An antibody Fv against Xenorhabdus lactoylglutathione lyase

The surface that this antibody covers on Xenorhabdus lactoylglutathione lyase consists of a helical stretch, the positively charged loop that follows it, and another loop from later in the chain. All structures here, and every gain, loss or lack of change, come from computation rather than measurement.

Target sequence: MMIKKTVKELRLVVMTENFDEALSFYRDILGLNEINSVPPDNGKVAILEAGKATLELVEPSTANYIDKIEVGRKASGRIRVAFEVDDVIETTSLLQKSGAEVIGSPRQTPFHSINSRLEAPAGLQITLFQRN

Starting Fv: VH: EVKLHQSGAELVNPGASVKISCKAPGYNLNNQFIEWVKQRPGHGLEWIGEIYPSDGDTNYNEKFKDKATFTADTSSNTAYMQLSSLTSDDSAVYYCAKGTFEYWGQGTTVTVSS VL: DIELTQSPSSMYASLGERVTITCKASQDVHGMVNWFQQKPGKSPKTLIYHLNTLMDGVPSRFSGSGSGQDYSLIISSLEFEDMGIYYCLQLGFRLDTFGGGTKLELK

Heavy- and light-chain residues carry the prefixes H: and L:, and target residues carry none. Numbering runs sequentially along each chain rather than following an antibody convention.

At the outset, the target's Lys68 forms salt bridges with H:Glu35, H:Glu50 and L:Asp96, while Lys74 pairs with H:Asp55 and H:Asp57. The light chain meets the helical region at Ser61, Tyr65 and Ile69, and the later loop from Arg107 to Pro110. Each design is built on and compared with the incumbent, the best sequence so far.

The first substitution, L:H30G in CDR-L1, is predicted to be helpful. The histidine rests against Pro110, whereas the glycine backbone hydrogen-bonds to Gln108 and to the backbone of His112. L:Asp28 also gains a hydrogen bond to His112. Removing the side chain probably lets the two loops approach more closely. This design becomes the incumbent.

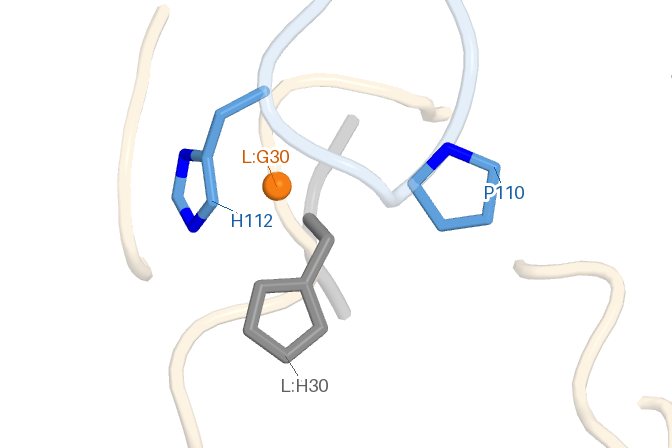
L:H30G beside Pro110 and His112, with the old side chain in gray, the new residue in orange and target residues in blue. In every panel, a dashed line is a polar contact in that particular model; some don't hold up in repeat predictions, and the text doesn't count them.

In CDR-L2, L:T53N is predicted to be harmful. Neither threonine nor asparagine touches the target steadily, yet the backbone bond from L:Gly30 to His112 disappears, as does the packing of L:Leu91 on Ile69. The effect seems indirect, and L:Thr53 stays.

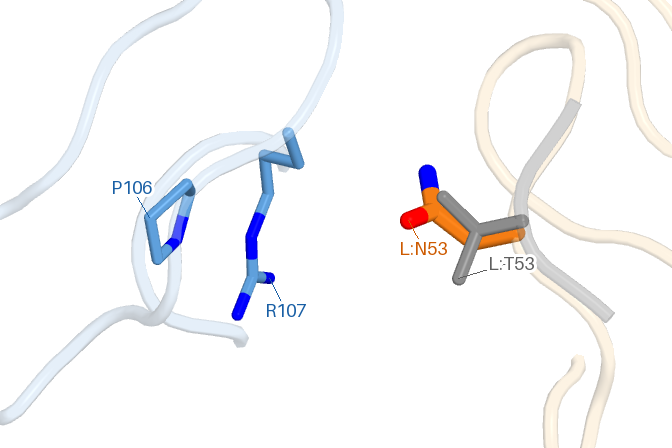
L:T53N with the target's Pro106 and Arg107.

The prediction for H:Q32Y, in CDR-H1, is that it is harmful. Glutamine and tyrosine both merely graze Gly72, so the aromatic ring adds no packing. The same light-chain contacts with His112 and Ile69 are lost, for reasons the local contacts do not reveal. The glutamine is kept.

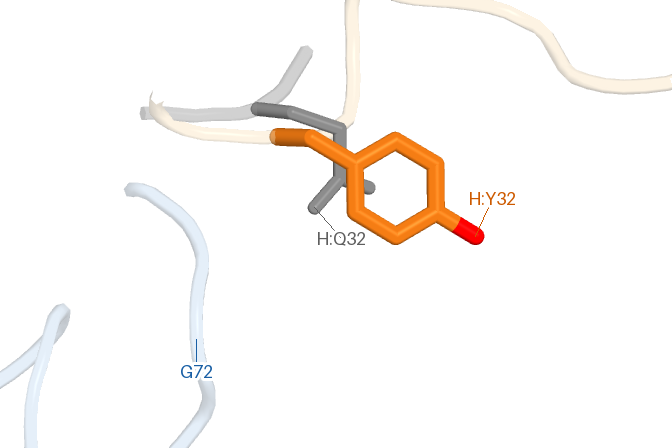
H:Q32Y with the target's Gly72.

Shortening a CDR-L2 side chain with L:L51A is predicted to be harmful. Leucine lies against Gln108, which alanine appears too small to reach. The hydrogen bonds from L:Asp28 and L:Gly30 to His112 also go, along with the L:Leu91 contact on Ile69. The leucine, which is retained, may help seat the light chain.

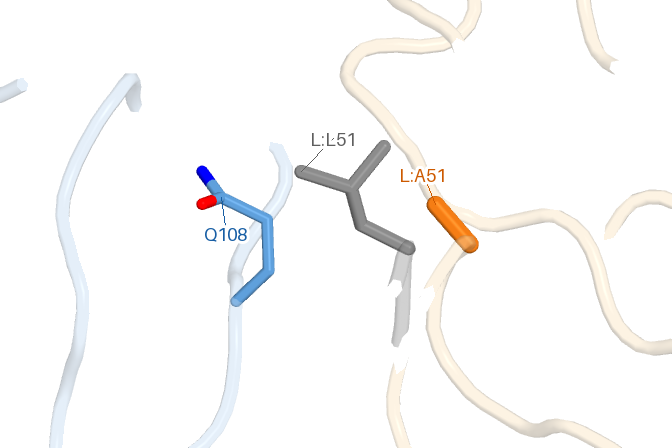
L:L51A with the target's Gln108.

H:F33V, in CDR-H1, is predicted to be harmful. The phenylalanine ring spans Lys68, Gly72, Arg73 and Lys74, but valine reaches only Lys68. H:Tyr52 trades Lys74 for Asn64 and Lys68, and H:Asp55 loses its salt bridge, although H:Asn31 gains a backbone bond to Lys74. The broad ring seems to hold this loop in register, and it stays.

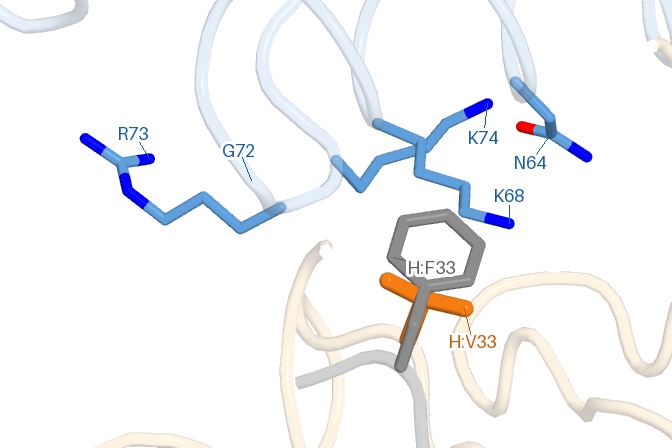
H:F33V with Asn64, Lys68, Gly72, Arg73 and Lys74.

The CDR-H2 substitution H:Y52K is predicted to be very harmful. Tyrosine packs against Arg73 and Lys74 and hydrogen-bonds to the Lys74 backbone. With lysine, no reliable bound arrangement emerges, so its contacts cannot be described. Losing the ring and placing a positive charge beside a basic loop are both plausible causes. The incumbent stands.

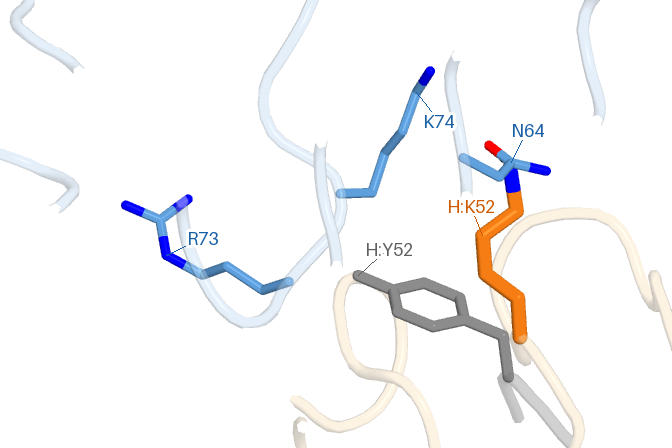
H:Y52K with Asn64, Arg73 and Lys74.

Together, L:V29G and L:L51I are predicted to be harmful. Position 29 only brushes Pro110 with either residue, while isoleucine, branched nearer its backbone, keeps little of the leucine's contact with Gln108. Hydrogen bonds from L:Gly30 to His112 and from L:His50 to the Gln108 backbone are lost. The blame cannot be apportioned, and neither substitution is kept.

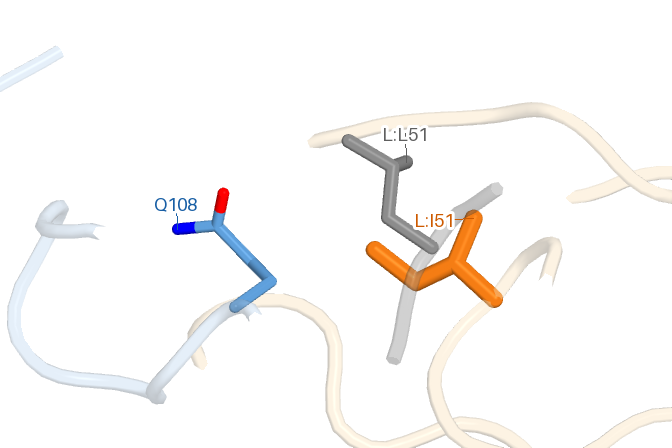
L:L51I with the target's Gln108.

Back in CDR-L1, L:M32L is predicted to be helpful. Leucine preserves the methionine's packing on Ile69, Thr109 and Pro110 but gives up Gln108. A nonpolar side chain suits this largely nonpolar patch, though the contacts do not explain why leucine does better. The new incumbent carries L:Gly30 and L:Leu32.

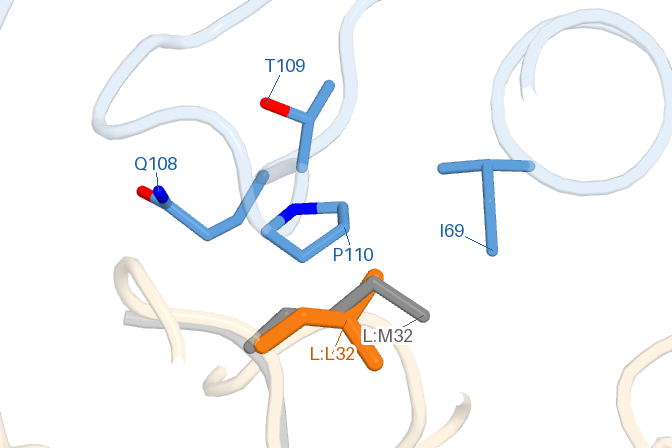
L:M32L with Ile69, Gln108, Thr109 and Pro110.

The reversion L:G30H is predicted to be very harmful. Histidine packs on Pro110 and makes its own hydrogen bond to His112, but the glycine's backbone bonds vanish, together with the bond from L:Asp28 to His112. Side-chain contacts apparently make a poor exchange for close backbone pairing, so glycine remains.

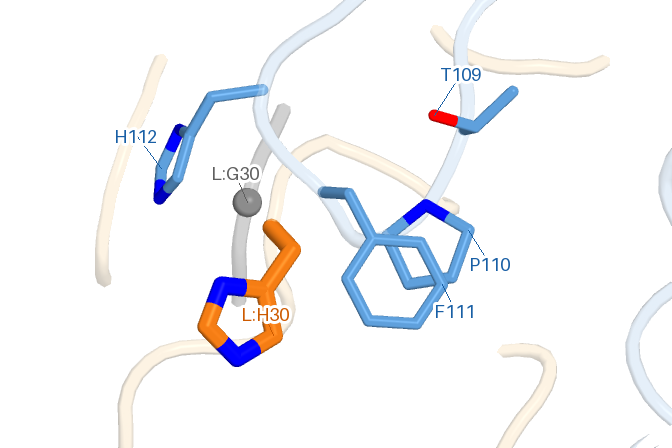
L:G30H with Thr109, Pro110, Phe111 and His112.

H:E35D, in CDR-H1, is predicted to be harmless, leaving the design about level with the incumbent. Aspartate forms a salt bridge with Lys68 just as glutamate does, suggesting that the flexible lysine accommodates a shorter acid. With no clear gain, H:Glu35 is retained.

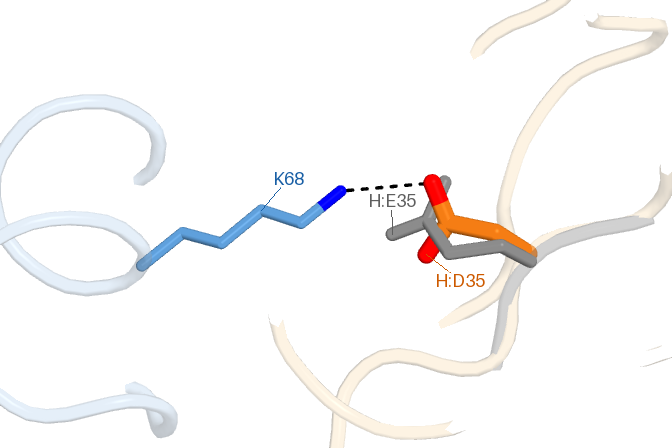
H:E35D with the target's Lys68.

Combining H:E102D in CDR-H3 with L:L32M is predicted to be harmful. Neither acid has a lasting contact with the target, and methionine covers Ile69, Thr109 and Pro110 as leucine does. Nevertheless, L:Asp28 and L:Gly30 lose their bonds to His112, and L:Leu91 leaves Ile69. The earlier advantage of leucine suggests that methionine contributes, but the aspartate's role is unresolved. Both are discarded.

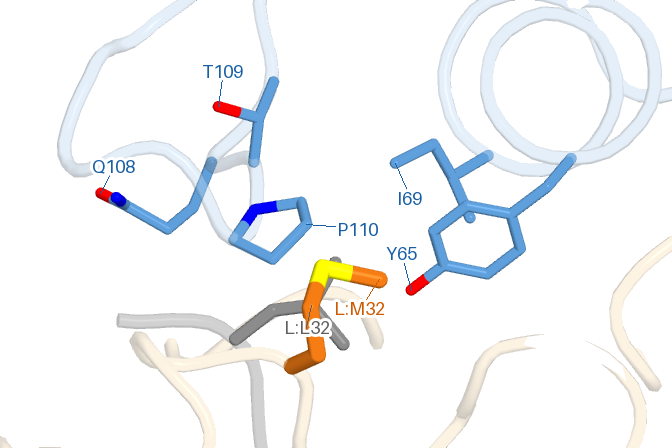
L:L32M with Tyr65, Ile69, Gln108, Thr109 and Pro110.

A design with H:Q32L and L:L32T is predicted to be harmful. The heavy-chain leucine loses the faint contact with Gly72. The light-chain threonine still packs on Thr109 and Pro110 and hydrogen-bonds to the backbone of Gln108 and Thr109, but gives up Ile69. Meanwhile H:Tyr52 leaves Arg73 and Lys74 for Asn64, H:Asp55 bonds to Asn64, and H:Phe33 picks up Asp67. Either substitution could cause this apparent slippage, and neither is carried forward.

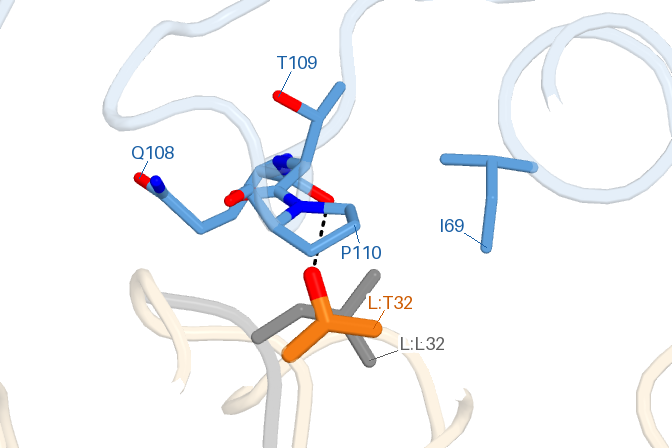
L:L32T with Ile69, Gln108, Thr109 and Pro110.

Introducing an acid with L:G30E is predicted to be very harmful. Glutamate lies against Pro110 and His112 and hydrogen-bonds to the latter, but the glycine's backbone bonds are gone. L:Asp28 also loses its bond to His112, and L:Leu32 lifts off Thr109. Since histidine fares similarly, bulk is a likelier problem than charge. Glycine stays.

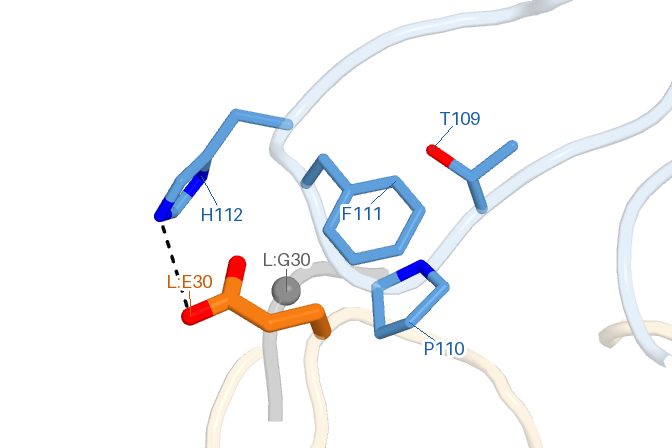
L:G30E with Thr109, Pro110, Phe111 and His112.

Pairing L:L32M with the framework substitution L:Y49L is predicted to be helpful. Methionine keeps Ile69, Thr109 and Pro110 and regains Gln108, while neither residue at position 49 steadily touches the target. Because methionine trails leucine when L:Tyr49 is present, the gain appears to depend on L:Leu49, perhaps through an effect on the neighboring CDR-L2. This design becomes the incumbent.

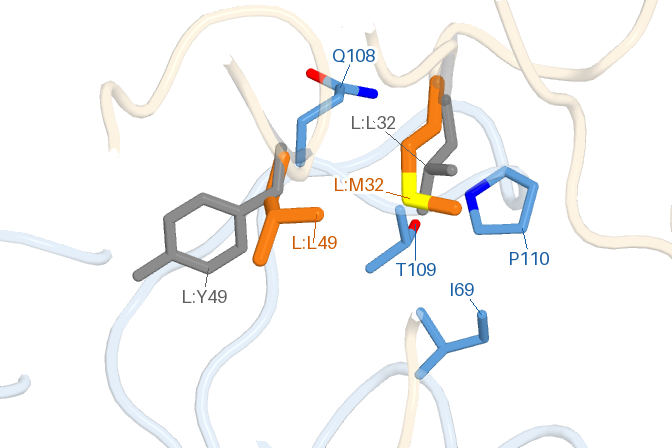
L:L32M and L:Y49L with Ile69, Gln108, Thr109 and Pro110.

That design is the best overall. It differs from the start only by L:H30G and L:Y49L, yet is predicted to be far better, with a confidently modelled interface.

Final Fv: VH: EVKLHQSGAELVNPGASVKISCKAPGYNLNNQFIEWVKQRPGHGLEWIGEIYPSDGDTNYNEKFKDKATFTADTSSNTAYMQLSSLTSDDSAVYYCAKGTFEYWGQGTTVTVSS VL: DIELTQSPSSMYASLGERVTITCKASQDVGGMVNWFQQKPGKSPKTLILHLNTLMDGVPSRFSGSGSGQDYSLIISSLEFEDMGIYYCLQLGFRLDTFGGGTKLELK

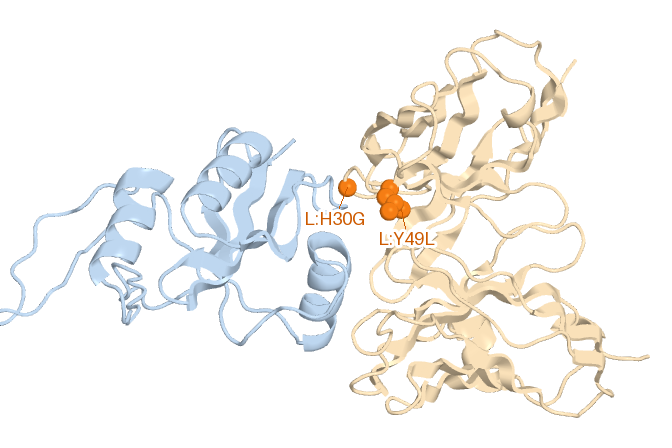
The whole final complex, with the target in pale blue, the binder in pale orange and side chains that differ from the start as orange spheres.

Against this target, the predictions favor acids around the lysines: H:Glu35, H:Glu50 and L:Asp96 for Lys68, and H:Asp55 and H:Asp57 for Lys74. Only H:Glu35 is varied among these, and aspartate serves about as well. The Gly72 to Lys74 loop is best covered by the aromatic rings of H:Phe33 and H:Tyr52.

On the light chain, the predictions favor glycine at position 30, pairing with the His112 backbone beside L:Asp28. They also favor methionine or leucine at 32 against Ile69 and Pro110, leucine at 51 against Gln108, and leucine at 49 when methionine occupies 32. L:His50, L:Leu91, L:Phe93 and L:Arg94 complete the modelled interface, though their alternatives are untested.

The substitutions to avoid are a bulky residue at L:30, a positive charge at H:52, and smaller side chains at H:33 or L:51. Even positions with little or no target contact call for care, since changes there can cost predicted contacts elsewhere.